# Reading a minibinder's interface with a DUF2493 protein

A glutamate flanked by two phenylalanines marks this site on a DUF2493 domain-containing protein from unclassified Caudoviricetes, placing a negative charge in the middle of an aromatic surface.

Target sequence: MKRLLITGSRHTVDMKTIEHRLAHEFEEHPDAVLVHGGAAGADNIAGYIWFEFGGNVEVHYANWDQYGKAAGNIRNQEMVDLGAYLCLAFPMKQSTGTFDCIKRADKAGIPVETIMLGR

Starting minibinder, 67 residues: SLARLAGRITRLHLIIAEMRRKRDAAEAAGTAESPDLVAAYDNFIPQFQQHLRDRQEDYRIAERRAQ

Predicted structure:
Amino acid sequence: MKRLLITGSRHTVDMKTIEHRLAHEFEEHPDAVLVHGGAAGADNIAGYIWFEFGGNVEVHYANWDQYGKAAGNIRNQEMVDLGAYLCLAFPMKQSTGTFDCIKRADKAGIPVETIMLGR
Amino acid sequence: SLARLAGRITRLHLIIAEMRRKRDAAEAAGTAESPDLVAAYDNFIPQFQQHLRDRQEDYRIAERRAQ
């Protein structure tokens, strides 16, 4: 089972950039499981696009009730610990929240490809 | 190809329905994040609705060519 890890901005509406990159990835690895954190924005869009293509999606929601403000970081580490062959990061110019997942993936030796989103 | 397009159309219906459910749930929850979540779904839903219309048109074209 090959995992494709997604992280990115919670504020983007740039669906076309995400779709273009995922279409290419689906051609190469249609059996990959797309893994994301369930956040609004890039996570949700990537998951819906992959599902539309017929791909499998695995969502890891943060437990805000249990961990409060640390929940996102804990969830990011859980996803990275599962392993992935690639992390696709979709930050916006001013996105500071995306970099926690990128840093964790890089530390784990997961290749990271960053695709800067428009508006 | 007709089968793949039909599958995508079915999944797009499911996506739109799920996004509407999540939008409505976020609005009902009334949290500090609710306005941002509702706005995000209101931005994405029309885009997936356009995808659905496009795939439905693709299907009609492919159906005619399969005669």

All structures and binding effects here are computed, not measured.

That glutamate is target E52. The binder's first helix lies against it and its neighbours Y48 and F51, while the second helix covers target V13, M15 and I45 and reaches E19. Each variant is compared with the parent sequence, meaning the best design so far.

## E18→D and N43→S

Is the variant with E18→D and N43→S predicted to bind more tightly than the parent sequence? No, far less tightly.

In helix 1, binder position 18 only grazes target Y48 with either acid. In helix 2, binder N43 rests on target V13, a contact the smaller serine gives up. The binder also docks differently, and neither shortening can be blamed alone.

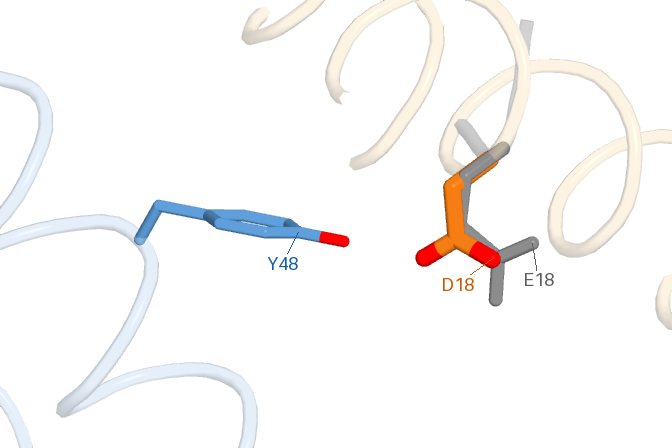
E18→D near target Y48, with the old binder laid onto the new pose, the old side chain gray, the new one orange and the target residue blue. Here and below, any dashes link polar atoms that lie close in one sampled model; some don't hold up in repeat predictions, and the text doesn't count them.

## F48→Y

True or false: F48→Y would cost the binder some predicted binding? True, a great deal is lost.

Binder F48, in helix 2, nestles against target M15 and Y48. With tyrosine, the binder cannot be placed reliably. The only addition is a hydroxyl, which suggests that this hydrophobic spot has no room or no partner for it.

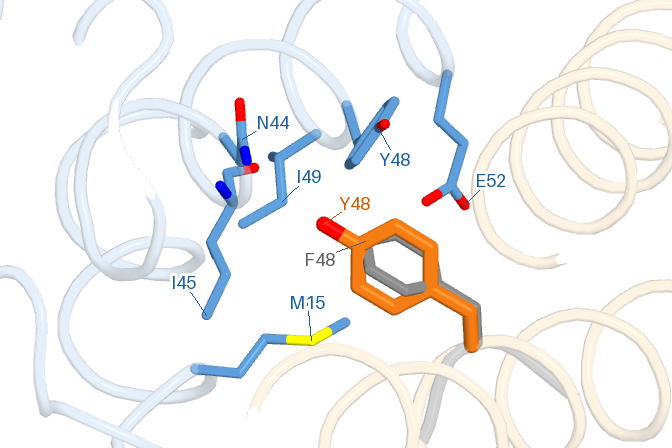
F48→Y laid onto the parent's pose, among target M15, I45, Y48 and I49.

## F44→R

Does F44→R improve modelled recognition of the target? No, recognition worsens sharply.

Binder F44, in helix 2, covers target V13, G41 and I45, whereas the arginine variant has no dependable docking arrangement. A charged side chain is probably a poor replacement for a ring on this nonpolar patch.

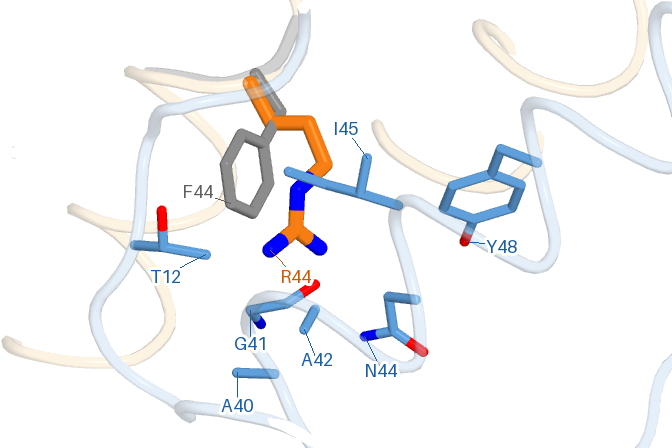
F44→R laid onto the parent's pose, near target G41, N44 and I45.

## F48→D

Is the F48→D variant predicted to bind more strongly? No, it appears to bind much more weakly.

Aspartate removes the binder ring that meets target M15 and Y48, and the binding geometry becomes uncertain. Together with the tyrosine result, this suggests that the position tolerates polar groups poorly, whether the side chain grows or shrinks.

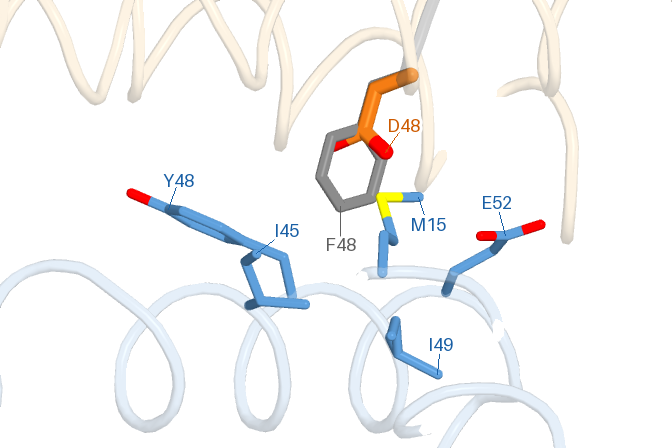
F48→D laid onto the parent's pose, near target M15, Y48 and E52.

## L12→R and Y41→L

With L12→R and Y41→L, is the binder expected to hold the target less or more avidly? Far less avidly.

Binder L12, in helix 1, touches target E52; arginine keeps that contact and adds a salt bridge. In helix 2, binder Y41 brushes target N44 and Y48, while leucine makes no lasting contact. Binder H51 also loses its hydrogen bond to target E52. A new salt bridge is thus no guarantee of a better design.

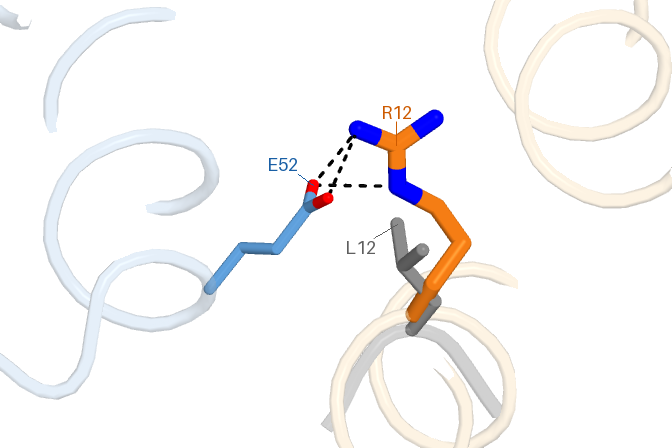
L12→R beside target E52.

## R8→H and I15→F

Do R8→H and I15→F make the modelled binding tighter? No, it is much looser.

In helix 1 of the parent, R8 pairs with the charge of target E52, and I15 fits against target Y48, F51 and E52. The variant sits differently, with H8 on target V13 and F15 on target M15 and Y48. The lost charge, the added bulk or both may be responsible.

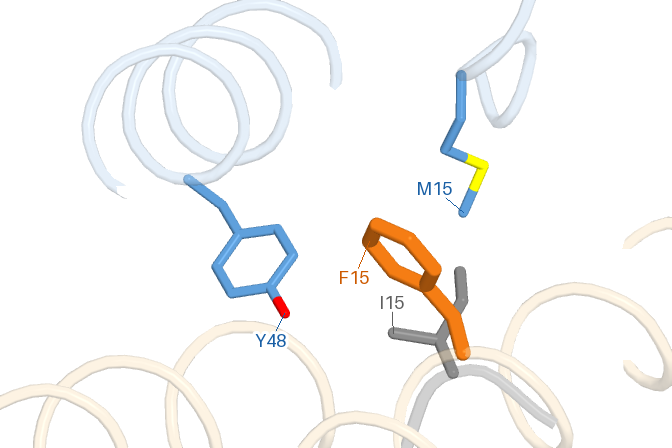
I15→F with target M15 and Y48, the old binder laid onto the new pose.

## R11→Y

True or false: R11→Y would forfeit some computed binding? True, and the loss is large.

Binder R11, in helix 1, hydrogen-bonds to the backbone of target F51 and E52 and lies against these residues and G54. Tyrosine instead meets target V13 and M15 in a rearranged complex. Arginine's hydrogen-bond donors likely suit the exposed carbonyls at the end of the target helix better than a lone hydroxyl does.

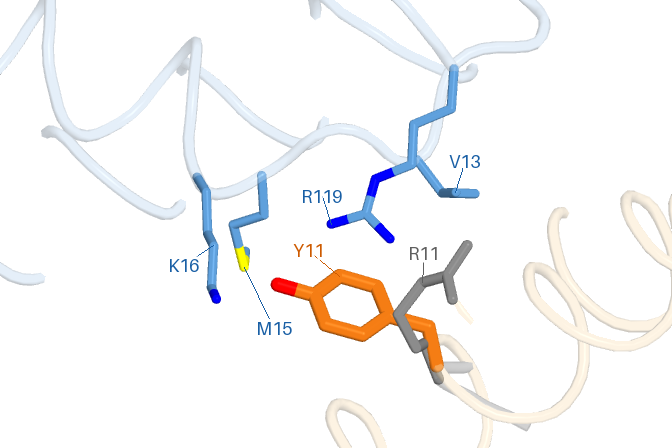
R11→Y with target V13, M15 and K16, the old binder laid onto the new pose.

## K22→Q and F44→Y

Do K22→Q and F44→Y confer better predicted recognition? No, it becomes far worse.

Binder K22, in helix 1, only skims target Y48 and Y61, while binder F44 sits on target V13, G41 and I45. No trustworthy pose emerges for the variant. An aversion to polarity at position 44 would fit both tyrosine and arginine, although the glutamine may contribute here.

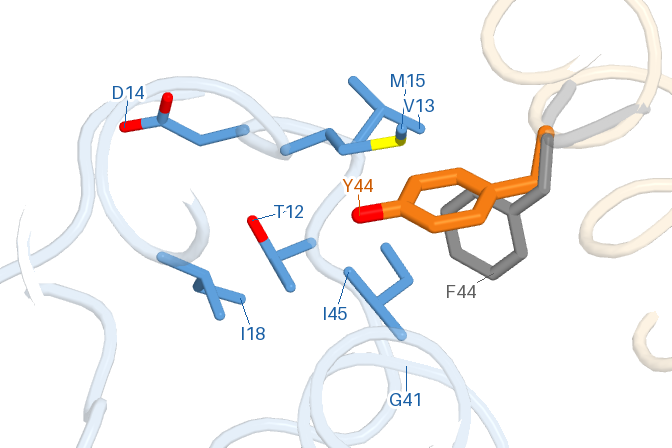
F44→Y laid onto the parent's pose, among target V13, M15, G41 and I45.

## Y41→L

Is Y41→L alone predicted to strengthen binding? No, binding appears far weaker.

Binder Y41 makes only glancing contact with target N44 and Y48, yet leucine leaves the binder without a convincing placement. The contacts do not explain so large an effect. This substitution could be enough to account for the earlier result with L12→R, so the effect of that arginine remains unknown.

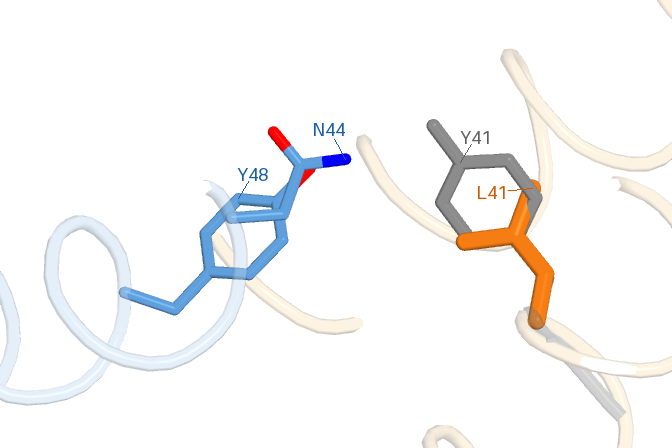
Y41→L laid onto the parent's pose, near target N44 and Y48.

## H51→R

Would you expect the H51→R variant to bind less or more avidly? More avidly, by prediction, and it becomes the parent sequence.

Binder H51, in helix 2, touches target M15 and hydrogen-bonds to target E19 and E52. Arginine forms salt bridges with those glutamates, probably helped by its longer reach and dependable positive charge. The gain comes even though binder F44 slips off target V13.

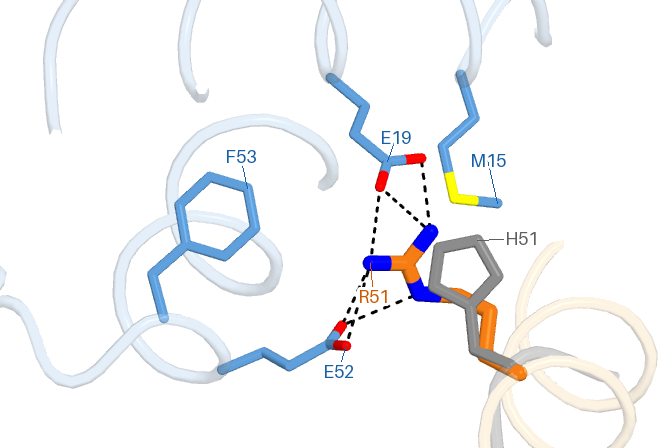
H51→R with target M15, E19, E52 and F53.

## I15→F and R51→H

Is the variant with I15→F and R51→H computed to bind more tightly than the new parent? No, much less tightly.

Histidine replaces the arginine that bridges target E19 and E52, and phenylalanine replaces the isoleucine against target Y48, F51 and E52. The resulting pose is unreliable. Since the starting design docks with H51, the ring at binder position 15 is plausibly hard to accommodate.

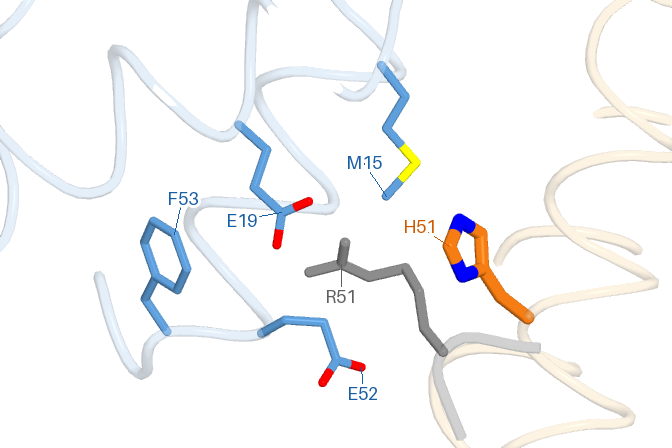
R51→H with target M15, E19, E52 and F53.

## E33→L and R51→D

True or false: E33→L with R51→D would cost predicted binding? True, and heavily.

Binder E33, in helix 2, forms a salt bridge with target R10, while leucine finds no stable partner. Aspartate loses the bridges to target E19 and E52 and lands on target A40 as the binder shifts. Repulsion by the glutamates is a reasonable inference, but the two substitutions are not separated.

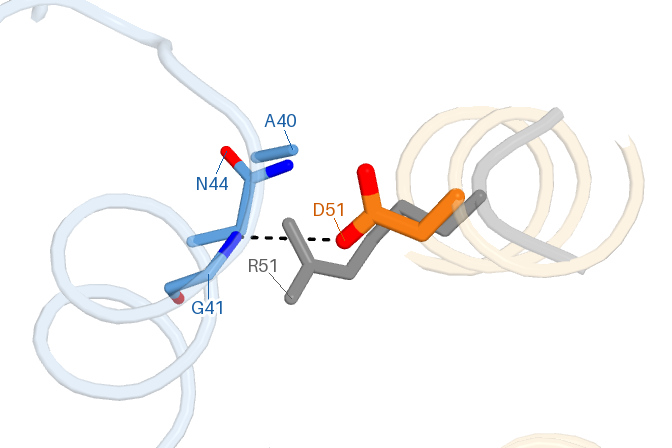
R51→D with target A40, G41 and N44, the old binder laid onto the new pose.

## R4→Y and A40→L

Do R4→Y and A40→L improve computed recognition? Yes, recognition improves, and both are carried forward.

Binder R4, in helix 1, has no consistent partner, whereas tyrosine lies against target F53 and hydrogen-bonds to its backbone. In helix 2, binder A40 scarcely reaches the target's own A40, and leucine settles onto that loop residue. Either or both may help by extending the edges of the interface.

Elsewhere, binder E18 gains contact with target Y48, binder F44 trades target G41 for V13, and binder R11 stops packing against target E52.

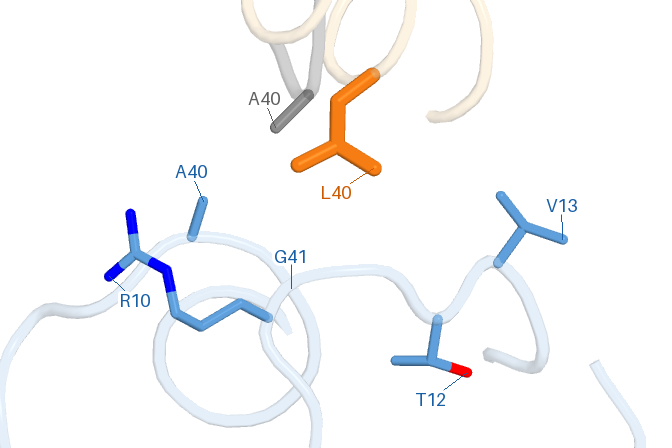
Binder A40→L with target R10, V13, A40 and G41.

## M19→V

Is the M19→V variant predicted to bind more strongly? Yes, it appears to, and it becomes the parent sequence.

Both side chains touch target Y48 from helix 1. The differences lie elsewhere: binder R11 regains its packing against target E52, binder F44 reaches target N44, and binder Q47 hydrogen-bonds to the backbone of target V13. The compact valine may let both helices seat more closely.

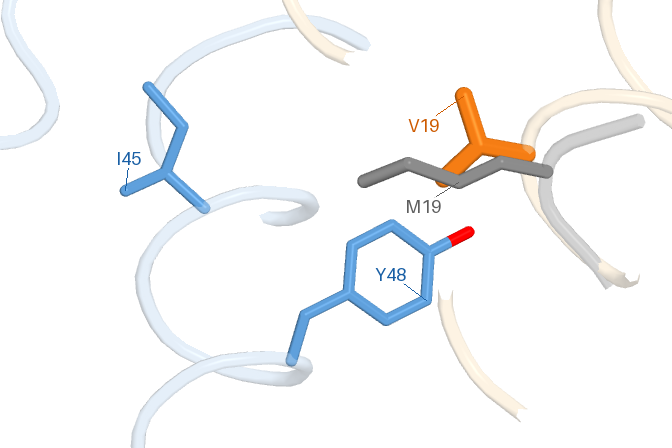
M19→V with target I45 and Y48.

## R8→M

Can you tell whether the R8→M variant is modelled to bind less or more avidly? About equally avidly, so the parent keeps R8.

Binder R8 lies against target E52 and F53 and forms a salt bridge with the glutamate, which methionine only grazes. Binder R11 also loses its packing against target E52, while binder F44 gains target M15. The salt bridge from position 8 seems dispensable in this background.

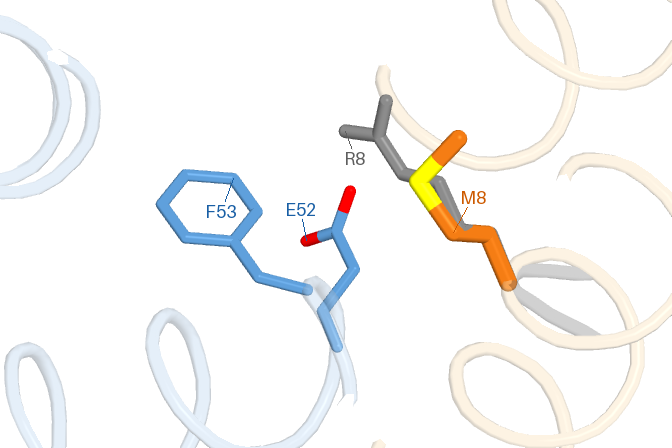
R8→M with target E52 and F53.

## L40→F and R55→N

Is the variant with L40→F and R55→N expected to bind more tightly than the parent sequence? No, less tightly.

Phenylalanine spreads from target A40 onto G41, N44 and I45, while binder position 55, also in helix 2, hardly touches target E52 either way. Binder F44 exchanges target N44 for M15, binder Q47 loses its backbone hydrogen bond, and binder R51 leaves target I49. The ring may displace its neighbours, or the lost positive charge may matter near this acidic surface.

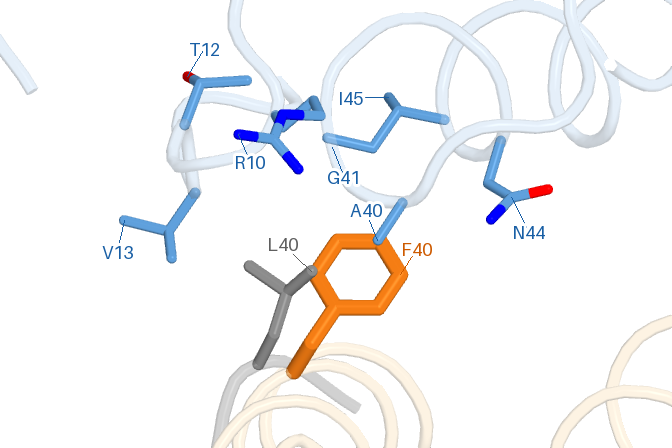
L40→F with target A40, G41, N44 and I45.

## L14→F

True or false: L14→F would reduce predicted binding? False; binding stays about the same, and the parent keeps L14.

Leucine and phenylalanine both rest on target F51 from helix 1, and binder F44 picks up target M15 in the variant. Hydrophobic contact appears sufficient here, with no evident reward for a ring.

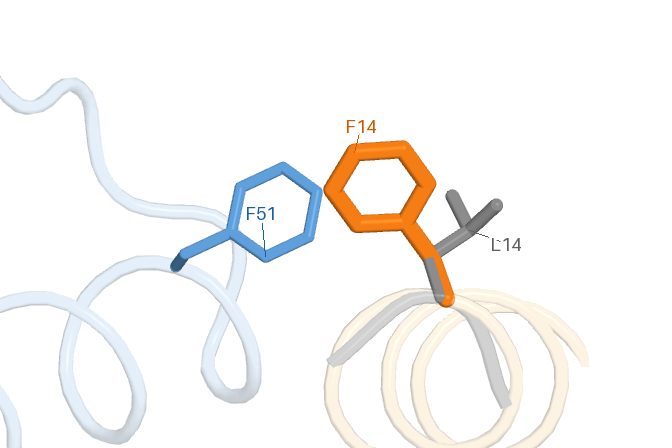
L14→F beside target F51.

## I15→L

Does I15→L confer improved recognition in the modelled complex? No, recognition worsens.

Leucine meets the same target residues as isoleucine: Y48, F51 and E52. However, binder E18 loses its packing against target Y48, binder R51 leaves target I49, and binder F44 swaps target N44 for M15. Isoleucine's branching may set the spacing for the surrounding contacts, which would also fit the phenylalanine variants.

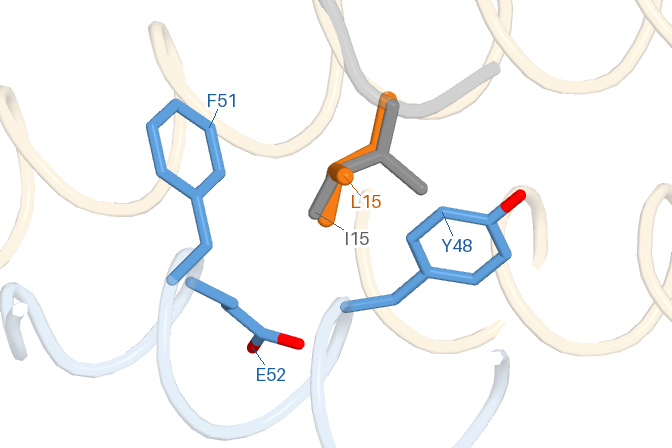
I15→L with target Y48, F51 and E52.

## What the target asks of a binder

The best design overall carries R4→Y, M19→V, A40→L and H51→R, and is predicted to bind far better than the starting design.

Final sequence: SLAYLAGRITRLHLIIAEVRRKRDAAEAAGTAESPDLVALYDNFIPQFQQRLRDRQEDYRIAERRAQ

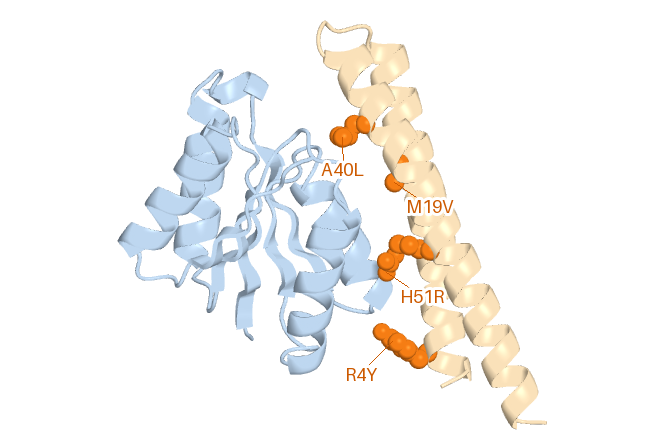
The whole final complex, with the target pale blue, the binder pale orange and the side chains that differ from the start as orange spheres.

On binder helix 1, the predictions favor arginine at 11 for the backbone of target F51 and E52, isoleucine at 15 against target Y48 and F51, and a compact valine at 19. On helix 2, they favor phenylalanines at 44 and 48 over target V13, M15, I45 and Y48, tyrosine at 41 despite its faint contacts, and arginine at 51 between target E19 and E52. At the edges, binder Y4 and L40 are favored as a pair. Positions 8 and 14 are more forgiving, accepting methionine and phenylalanine respectively.

The predictions argue against polar or charged groups at binder positions 44 and 48, replacing R11 with tyrosine, and reshaping I15. Aspartate at 51 and phenylalanine at 40 also look unfavorable, though each appears only alongside another substitution. Added contacts seem most useful when the interactions around them stay in place.